# Nanobody substitutions against a cupin domain-containing protein from Actinomycetes

Target sequence: MAQISQWNPENTVPTTDEVDKDTVLEGDPKQESVIQWRSPDNTVVAGIFRSTVGKFTFSQVGDESTIVRKGRVIVTAEDGSSVDCRPGDVMNISRDATCVFDVLEDLEDYFVISNPDGVAL

Starting nanobody (both chains are numbered sequentially): EVQLVESGGGLVQPGGSLRLSCTASGMSFAFAKFGWYRQAPGNQRELAATISFRGKAKYADSVKGRFTISRDKNTVYLQMNSLKPEDTAVYYCHLRFNGRAGLREDYWGQGTQVTVSS

Here is the predicted structure of the unmutated complex.
């Protein structure tokens, strides 16, 4: 289809995600998201993620670059590396990482995930 | 590349025991969920047991009390006791990564045959 497109986070409404309770470490975070774009070959996915305060794990399904627009999150990888992201900060997480997300203030971020083998779903 | 290598299947008499193992390689599995599924001829693949990274196990009703799933780092085990002919199936190791925004990856082993027959 079109080689160029755009999306504006202000024009979309993320929908509620089912949260696997086994991934929740603290609190009762409510998560929402929406995929805004998939590349035609399905190797790049971009979208919006939101979470209320809580602590949980995510595995990576590709290399990720994510800008925080609202809130605050501390993300810690298995090797102990950690970032504390506030609005305007960008976090980068390699596909081989497993991370604990500690959402300290209701979070909204825009993510881009890339995987040469394809991003599932 | 994620790889799952299963072992431990075979032929056993009713009432016997087998222990399946599955070793995963290719990336970090610290927060992955492992499982064992089984498929009898003519049936759909069905869950037997899962274990979360925190060690929380869940079982299908048909195997509860007889099967035990356990995990040691990147290896998952299924101890199967009091085996019945109805447990005859190909058993598949399963690995799930839960990513952000509902994104998930699932990996499957090639399967190992368990046959319970006198």
């Amino acid at each position: 289809m079109a080689q160029i497109s755009q999306w504006n986070p202000e024009n979309t409404v993320p929908t509620t995600d089912e949260v696997d309770k086994d991934t929740v470490l603290e609190g009762d975070p409510k998560q929402e998201s929406v995929i805004q774009w998939r590349s035609p070959d399905n190797t790049v996915v971009a979208g919006i993620f939101r979470s209320t305060v809580g602590k949980f794990t995510f595995s990576q399904v590709g290399d990720e670059s994510t800008i925080v627009r609202k809130g605050r999150v501390i993300v810690t990888a298995e090797d102990g590396s950690s970032v504390d992201c506030r609005p305007g900060d960008v976090m980068n997480i390699s596909r081989d990482a497993t991370c604990v997300f500690d959402v300290l203030e209701d979070l909204e971020d825009y993510f881009v995930i890339s995987n040469p083998d394809g991003v599932a779903l | 590349e994620v790889q799952l290598v299963e072992s431990g299947g075979g032929l056993v008499q009713p009432g016997g025991s087998l222990r399946l193992s599955c070793t995963a390689s290719g990336m970090s599995f610290a927060f992955a969920k492992f499982g064992w599924y089984r498929q009898a001829p003519g049936n759909q693949r069905e869950l037997a047991a899962t274990i979360s990274f925190r060690g929380k196990a869940k079982y299908a009703d048909s195997v509860k009390g007889r099967f035990t799933i356990s995990r040691d780092k990147n290896t998952v085990y299924l101890q199967m006791n009091s085996l019945k002919p109805e447990d005859t199936a190909v058993y598949y190791c399963h690995l799930r990564f839960n990513g952000r925004a509902g994104l998930r990856e699932d990996y499957w082993g090639q399967g190992t045959q368990v046959t319970v027959s006198s």

All structures and changes in binding here are computed predictions, not measurements.

## A30→R

In the binder's CDR1, A30 only grazes target E78 and T98. Does the A30→R candidate hold the target more tightly?

Seemingly yes, by prediction, and it becomes the incumbent. Arginine lies against both residues and hydrogen-bonds to the side chain and backbone of T98, probably because it has the reach and donors that alanine lacks.

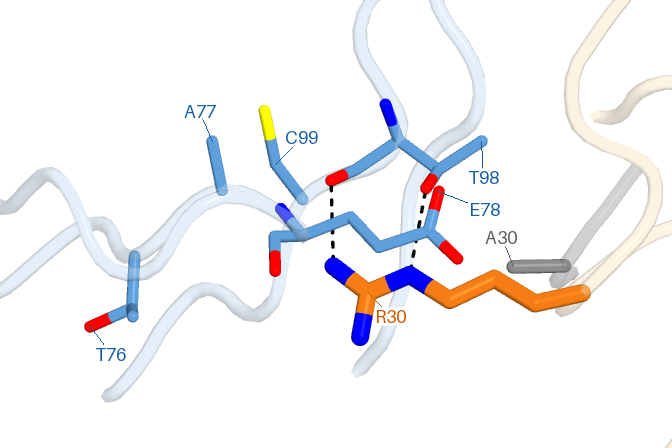
A30→R near target E78 and T98, with the old side chain gray, the new one orange and target residues blue. Throughout, dashed lines are the polar contacts of just the one model drawn; the text follows the consensus of the predictions, so the two can differ.

## G99→T

G99, in CDR3, skims target F58, S59 and V61. Does G99→T compromise recognition?

No, predicted recognition is about the same, and the incumbent stays. Threonine reaches target L121, but CDR1 loses contacts with target E78 and T98, perhaps cancelling the gain.

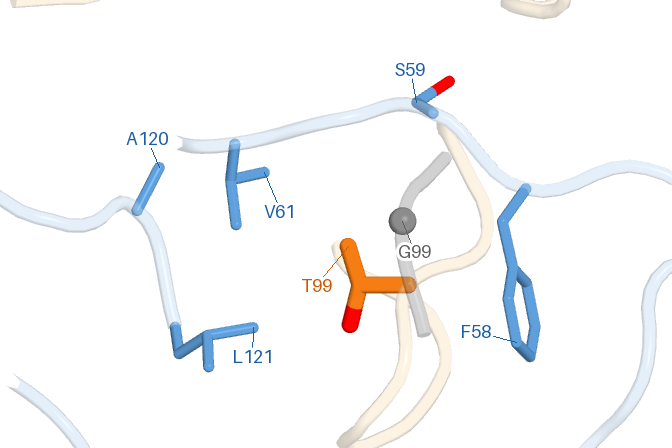
G99→T near target S59, V61 and L121.

## F53→L + A101→D

F53, in CDR2, rests on target D22, and A101, in CDR3, on target F111. Does F53→L + A101→D leave binding unchanged?

No, predicted binding falls sharply, with no reliable placement of the binder. Aspartate may be unwelcome beside an aromatic ring, though either substitution could be responsible.

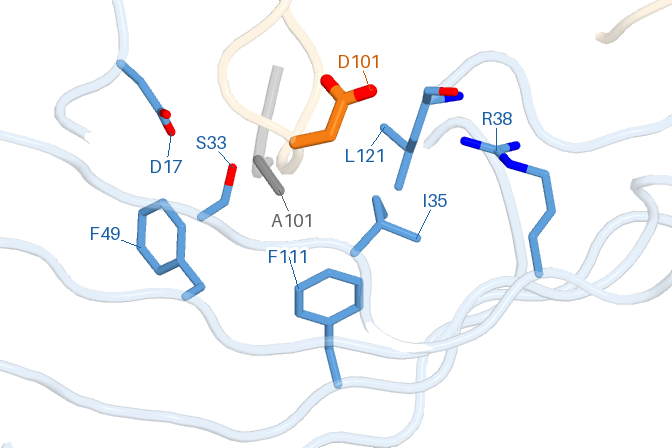
A101→D near target F49, F111 and L121.

## L103→F

L103, in CDR3, nestles among target I35, V61, V119 and L121. After L103→F, does the binder bind more or less avidly?

Less avidly, the prediction suggests. The ring gains target A120 but leaves I35 and V119, and binder E105 loses its hydrogen bond to target N115. With these neighbours, leucine seems to fit better.

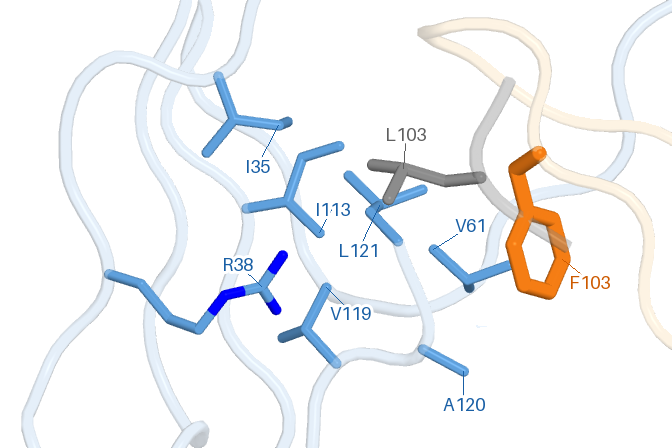
L103→F near target I35, V61, V119 and L121.

## A101→W

Binder A101 touches just target F111. With A101→W, would the complex be more or less stable?

Less stable, as modelled. Tryptophan spreads across target S33, F49, E64, F111, I113 and L121, but binder R100 loses packing with target E64, and binder K33 its salt bridge to target D20. The bulk may displace existing interactions.

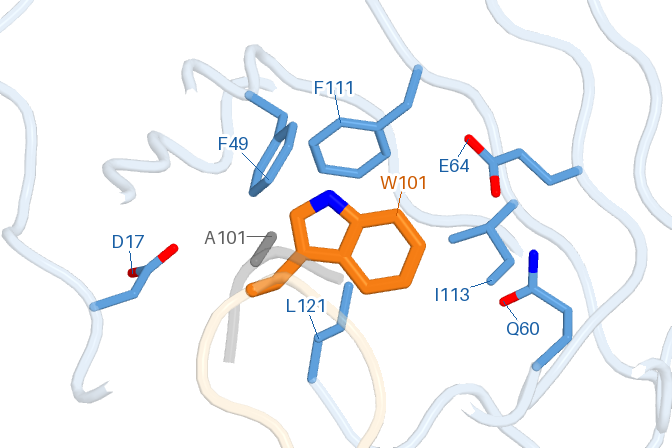
A101→W near target F49, E64, F111 and I113.

## R30→K + F97→L + A101→R + L103→F

R30 hydrogen-bonds to target T98, while in CDR3, F97 touches target S59, A101 meets F111, and L103 lies in the hydrophobic patch around L121. Does this candidate grip more tightly?

Seemingly not; its predicted grip loosens. K30 lacks the hydrogen bonds to T98, and L97 keeps S59. R101 pairs with target E64 and F103 reaches F111 and I113, but binder R100 loses packing against those same residues, suggesting competition for space.

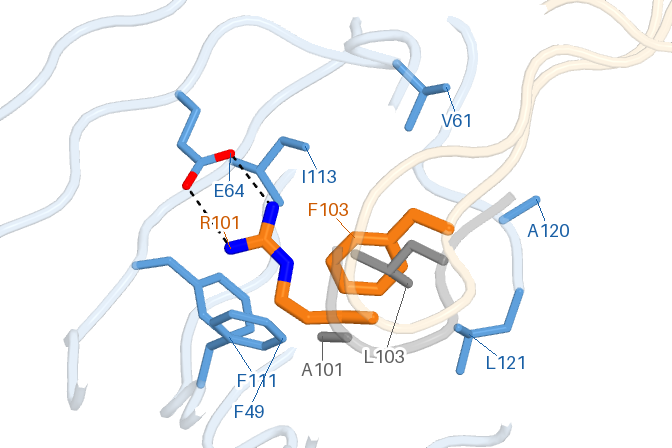
L103→F + A101→R near target E64, F111 and I113.

## S52→G + R54→Y + G102→L + L103→T

In CDR2, S52 and R54 touch target D22, and R54 hydrogen-bonds to the V24 backbone. In CDR3, G102 brushes target D17 and L121, and L103 fills the hydrophobic patch. Do these substitutions compromise recognition?

Yes, severely in the prediction, which finds no dependable arrangement. Threonine may cover the patch poorly, but no single cause can be isolated.

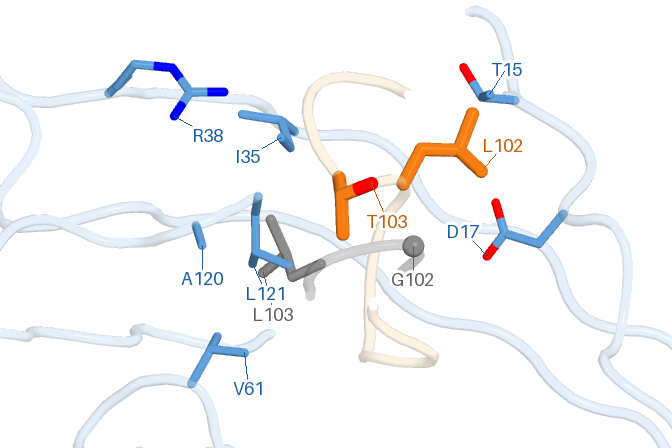
L103→T + G102→L near target D17, I35 and L121.

## A101→Q + E105→Y

A101 contacts target F111; E105, also in CDR3, touches target V61 and hydrogen-bonds to N115. Does A101→Q + E105→Y leave binding unchanged?

No, computed binding goes down. Q101 hydrogen-bonds to target S33 and E64, and Y105 to the A120 backbone. However, binder R100 again loses packing with target E64, F111 and I113, which may outweigh the additions.

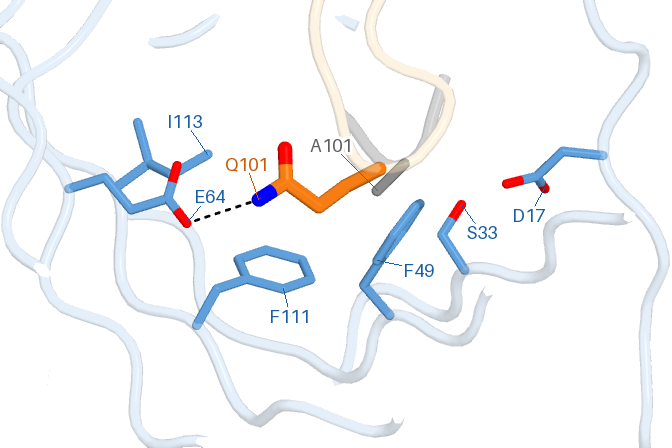
A101→Q near target S33, E64 and F111.

## A101→P + G102→K

A101 sits against target F111, and G102 lightly contacts D17 and L121. After A101→P + G102→K, is binding more or less avid?

Much less avid, by prediction. P101 trades F111 for target D17, F49 and F58, while K102 forms a salt bridge with D17 and hydrogen bonds with T15 and S33. These contacts do not explain the drop; adding proline and removing glycine may strain the loop.

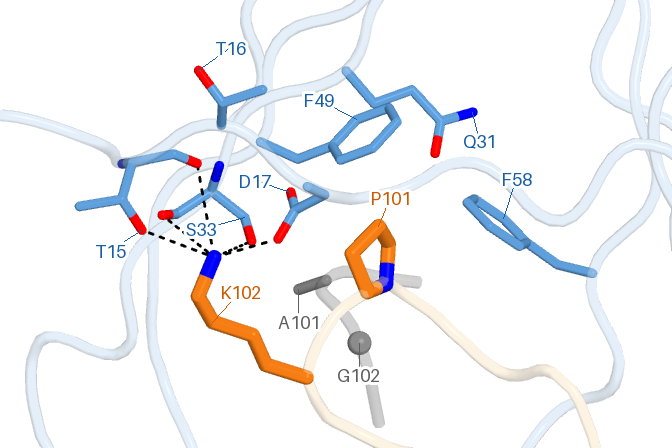
A101→P + G102→K near target T15, D17, S33 and F49.

## G99→T + A101→Q + L103→F + E105→Y

Along CDR3, G99 skims target F58, S59 and V61, A101 touches F111, L103 occupies the L121 patch, and E105 contacts V61 and N115. Would these substitutions make the complex more or less stable?

More stable, as modelled, and this is the new incumbent. T99, Q101 and F103 all meet target L121. The backbone of Q101 hydrogen-bonds to target S33, and Y105 bonds to the A120 backbone. None helped in earlier candidates, so they probably work by fitting together.

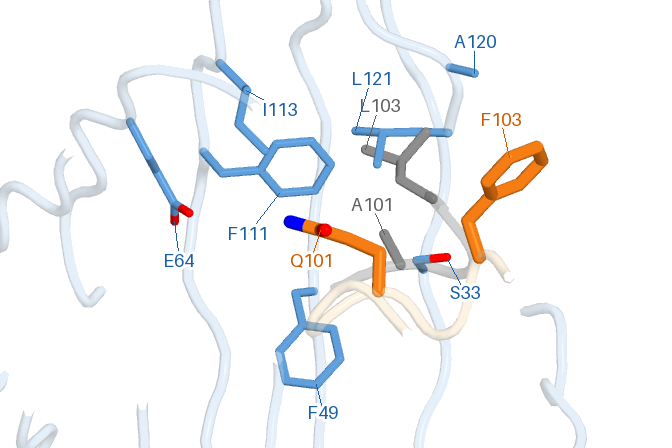
L103→F + A101→Q near target S33, F111, A120 and L121.

## S28→D + F97→W

S28, in CDR1, hydrogen-bonds to target E78 and T98, and F97 now touches target S59 and V61. Does S28→D + F97→W tighten the hold?

Seemingly not; the predicted hold is far looser. D28 brings negative charge close to target E78, binder R30 loses its bonds to T98, and W97 retains only S59. Repulsion is a plausible cause, although tryptophan may contribute.

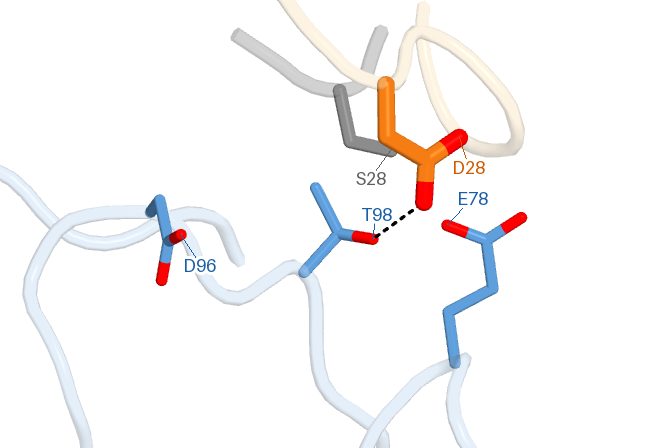
S28→D near target E78, D96 and T98.

## F31→L + Y105→S

F31, in CDR1, covers target T57, T98, C99 and V100; Y105 leans on target V61 and A120. Does F31→L + Y105→S compromise recognition?

Yes, predicted recognition suffers badly. L31 gains target F58 but loses C99 and V100, and S105 keeps only the hydrogen bond to A120. Binder S28 also loses its hydrogen bonds. The smaller side chains probably leave surface uncovered.

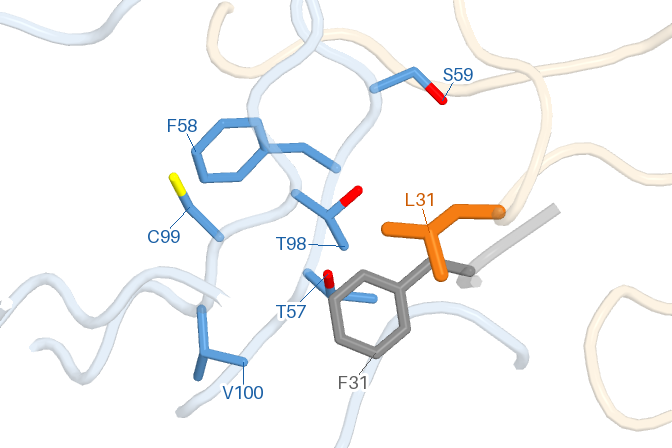
F31→L near target T57, T98, C99 and V100.

## S52→T + F97→I

S52 now has no lasting target contact, while F97 rests on target S59 and V61. Does S52→T + F97→I leave binding unchanged?

No, predicted binding goes up, making this the incumbent. T52 reaches target D22 and I97 keeps S59, while binder N98 gains a hydrogen bond to target D20 and binder R100 regains packing with E64. The β-branched residues may settle their loops, though neither earns the credit alone.

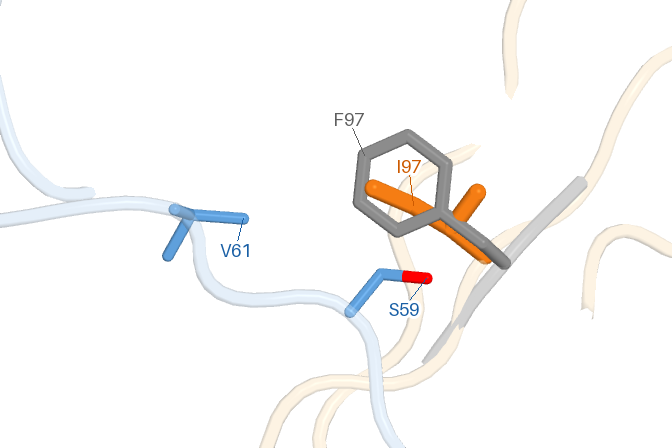
F97→I near target S59 and V61.

## S28→G + R30→P + T99→V + R104→N

S28 and R30 bond to target E78 and T98. In CDR3, T99 touches target V61 and L121, and R104 grazes D20. Does this candidate bind more or less avidly?

Far less avidly, in the prediction. G28 and P30 cannot supply the side-chain hydrogen bonds or salt bridge, and V99 loses L121. N104 bonds to target D17 and E18, apparently too little compensation.

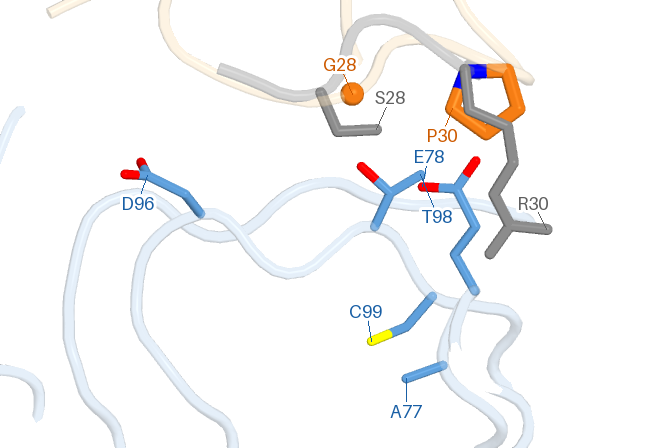
R30→P + S28→G near target E78 and T98.

## T99→A

Binder T99 spans target V61 and L121. Would T99→A make the complex more or less stable?

Less stable, by computation. Alanine keeps only V61, while binder R100 loses packing with target E64 and binder F103 with I35. Threonine, neutral when introduced alone, seems to support the remodelled loop.

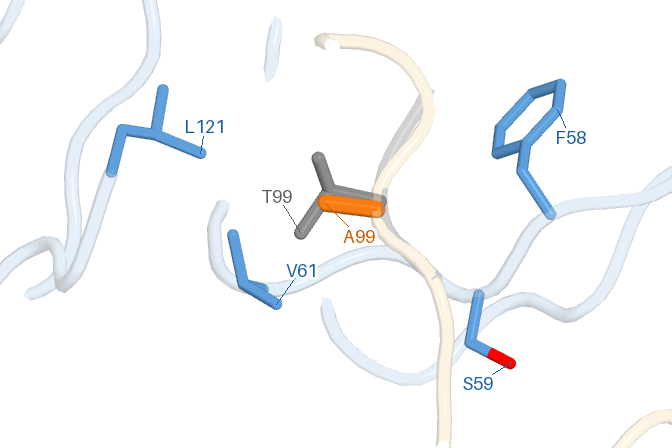
T99→A near target V61 and L121.

## R54→G + Q101→Y

R54 hydrogen-bonds to the backbone of target V24; Q101 bonds to target S33 and E64 and touches F111 and L121. Does R54→G + Q101→Y hold on more tightly?

Seemingly not; the modelled grip weakens. G54 loses contact with the target. Y101 adds target Q60 and I113, but binder R100 loses packing with E64. Either the missing CDR2 bond or crowding could explain it.

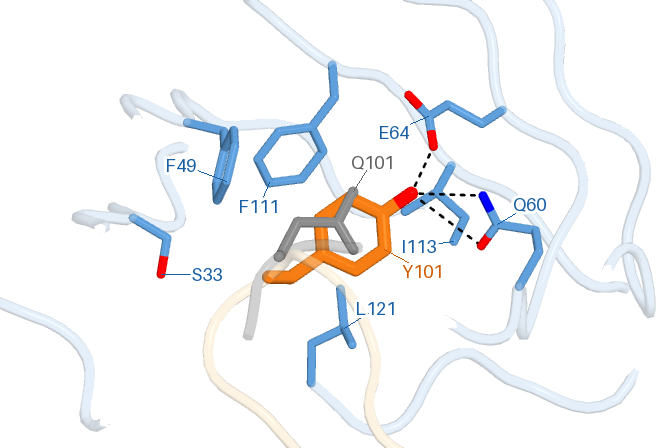
Q101→Y near target Q60, E64, F111 and I113.

## F31→R + T99→Q + R100→W + Y105→L

F31 covers the target strands at T57 and V100, while T99 and Y105 touch target V61. R100, in CDR3, lies against target F49, F58 and F101 and forms salt bridges with E64 and D109. Do these substitutions compromise recognition?

Yes, predicted recognition collapses, leaving no credible docked structure. Tryptophan cannot replace the salt bridges, and arginine may suit F31's site poorly, but the causes are inseparable.

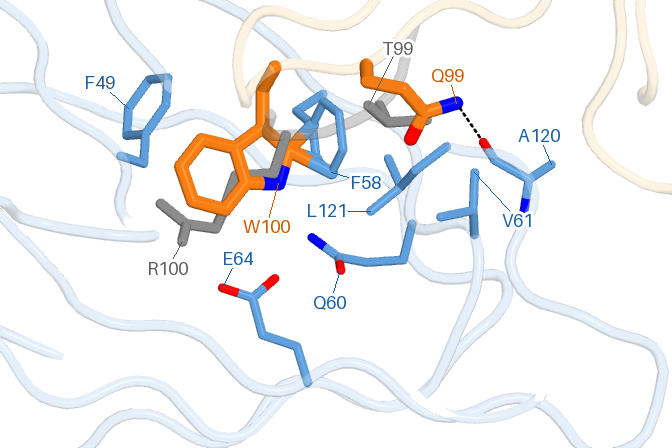
R100→W + T99→Q near target F49, F58, V61 and E64.

## T99→H + R100→F

T99 contacts target V61 and L121, and R100 pairs with target E64 and D109. Does T99→H + R100→F leave binding unchanged?

No, predicted binding drops steeply, and the binder's position is uncertain. Phenylalanine would leave those acids without their positive partner, although histidine may also interfere.

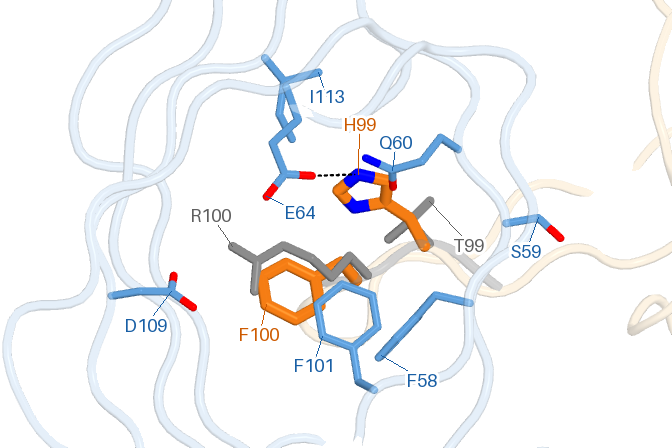
R100→F + T99→H near target F58, E64 and D109.

## What the predictions favor

The best design carries A30→R + S52→T + F97→I + G99→T + A101→Q + L103→F + E105→Y. It has a confidently modelled interface and is predicted to bind far better than the start.

Its sequence: EVQLVESGGGLVQPGGSLRLSCTASGMSFRFAKFGWYRQAPGNQRELAATITFRGKAKYADSVKGRFTISRDKNTVYLQMNSLKPEDTAVYYCHLRINTRQGFRYDYWGQGTQVTVSS

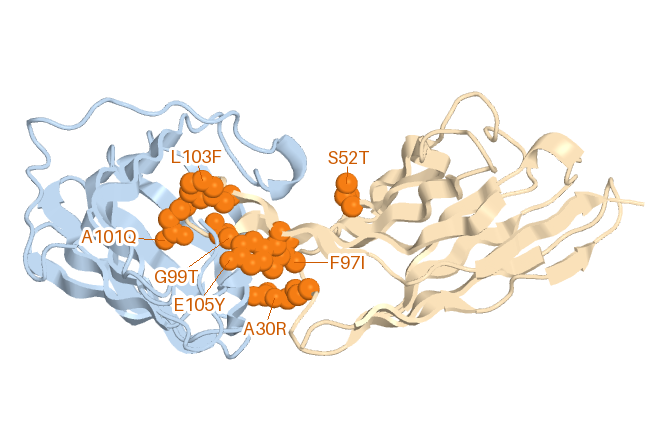
The final complex, with the target pale blue, the binder pale orange and side chains that differ from the start as orange spheres.

In CDR1, the predictions favor hydrogen-bond donors facing target E78 and T98, namely S28 and R30, and an aromatic F31 over target T57, C99 and V100. Binder K33 and T52 meet target D22, while R54 supplies a hydrogen bond to the V24 backbone.

In CDR3, they favor a compact I97 and a polar N98 bonding to target D20 and the S59 backbone. R100 provides the long, positive side chain for a site mixing aromatic rings with the target's acidic E64 and D109. Threonine at 99, glutamine at 101 and aromatics at 103 and 105 help as a set, gathering around target V61, A120 and L121.

Avoid negative charge near target E78, bulk at binder position 101, and shrinking T99. Candidates that replace F31, R100 or G102 all have much poorer predicted binding, though always alongside other substitutions. Extra contacts are a poor guide when they displace existing ones.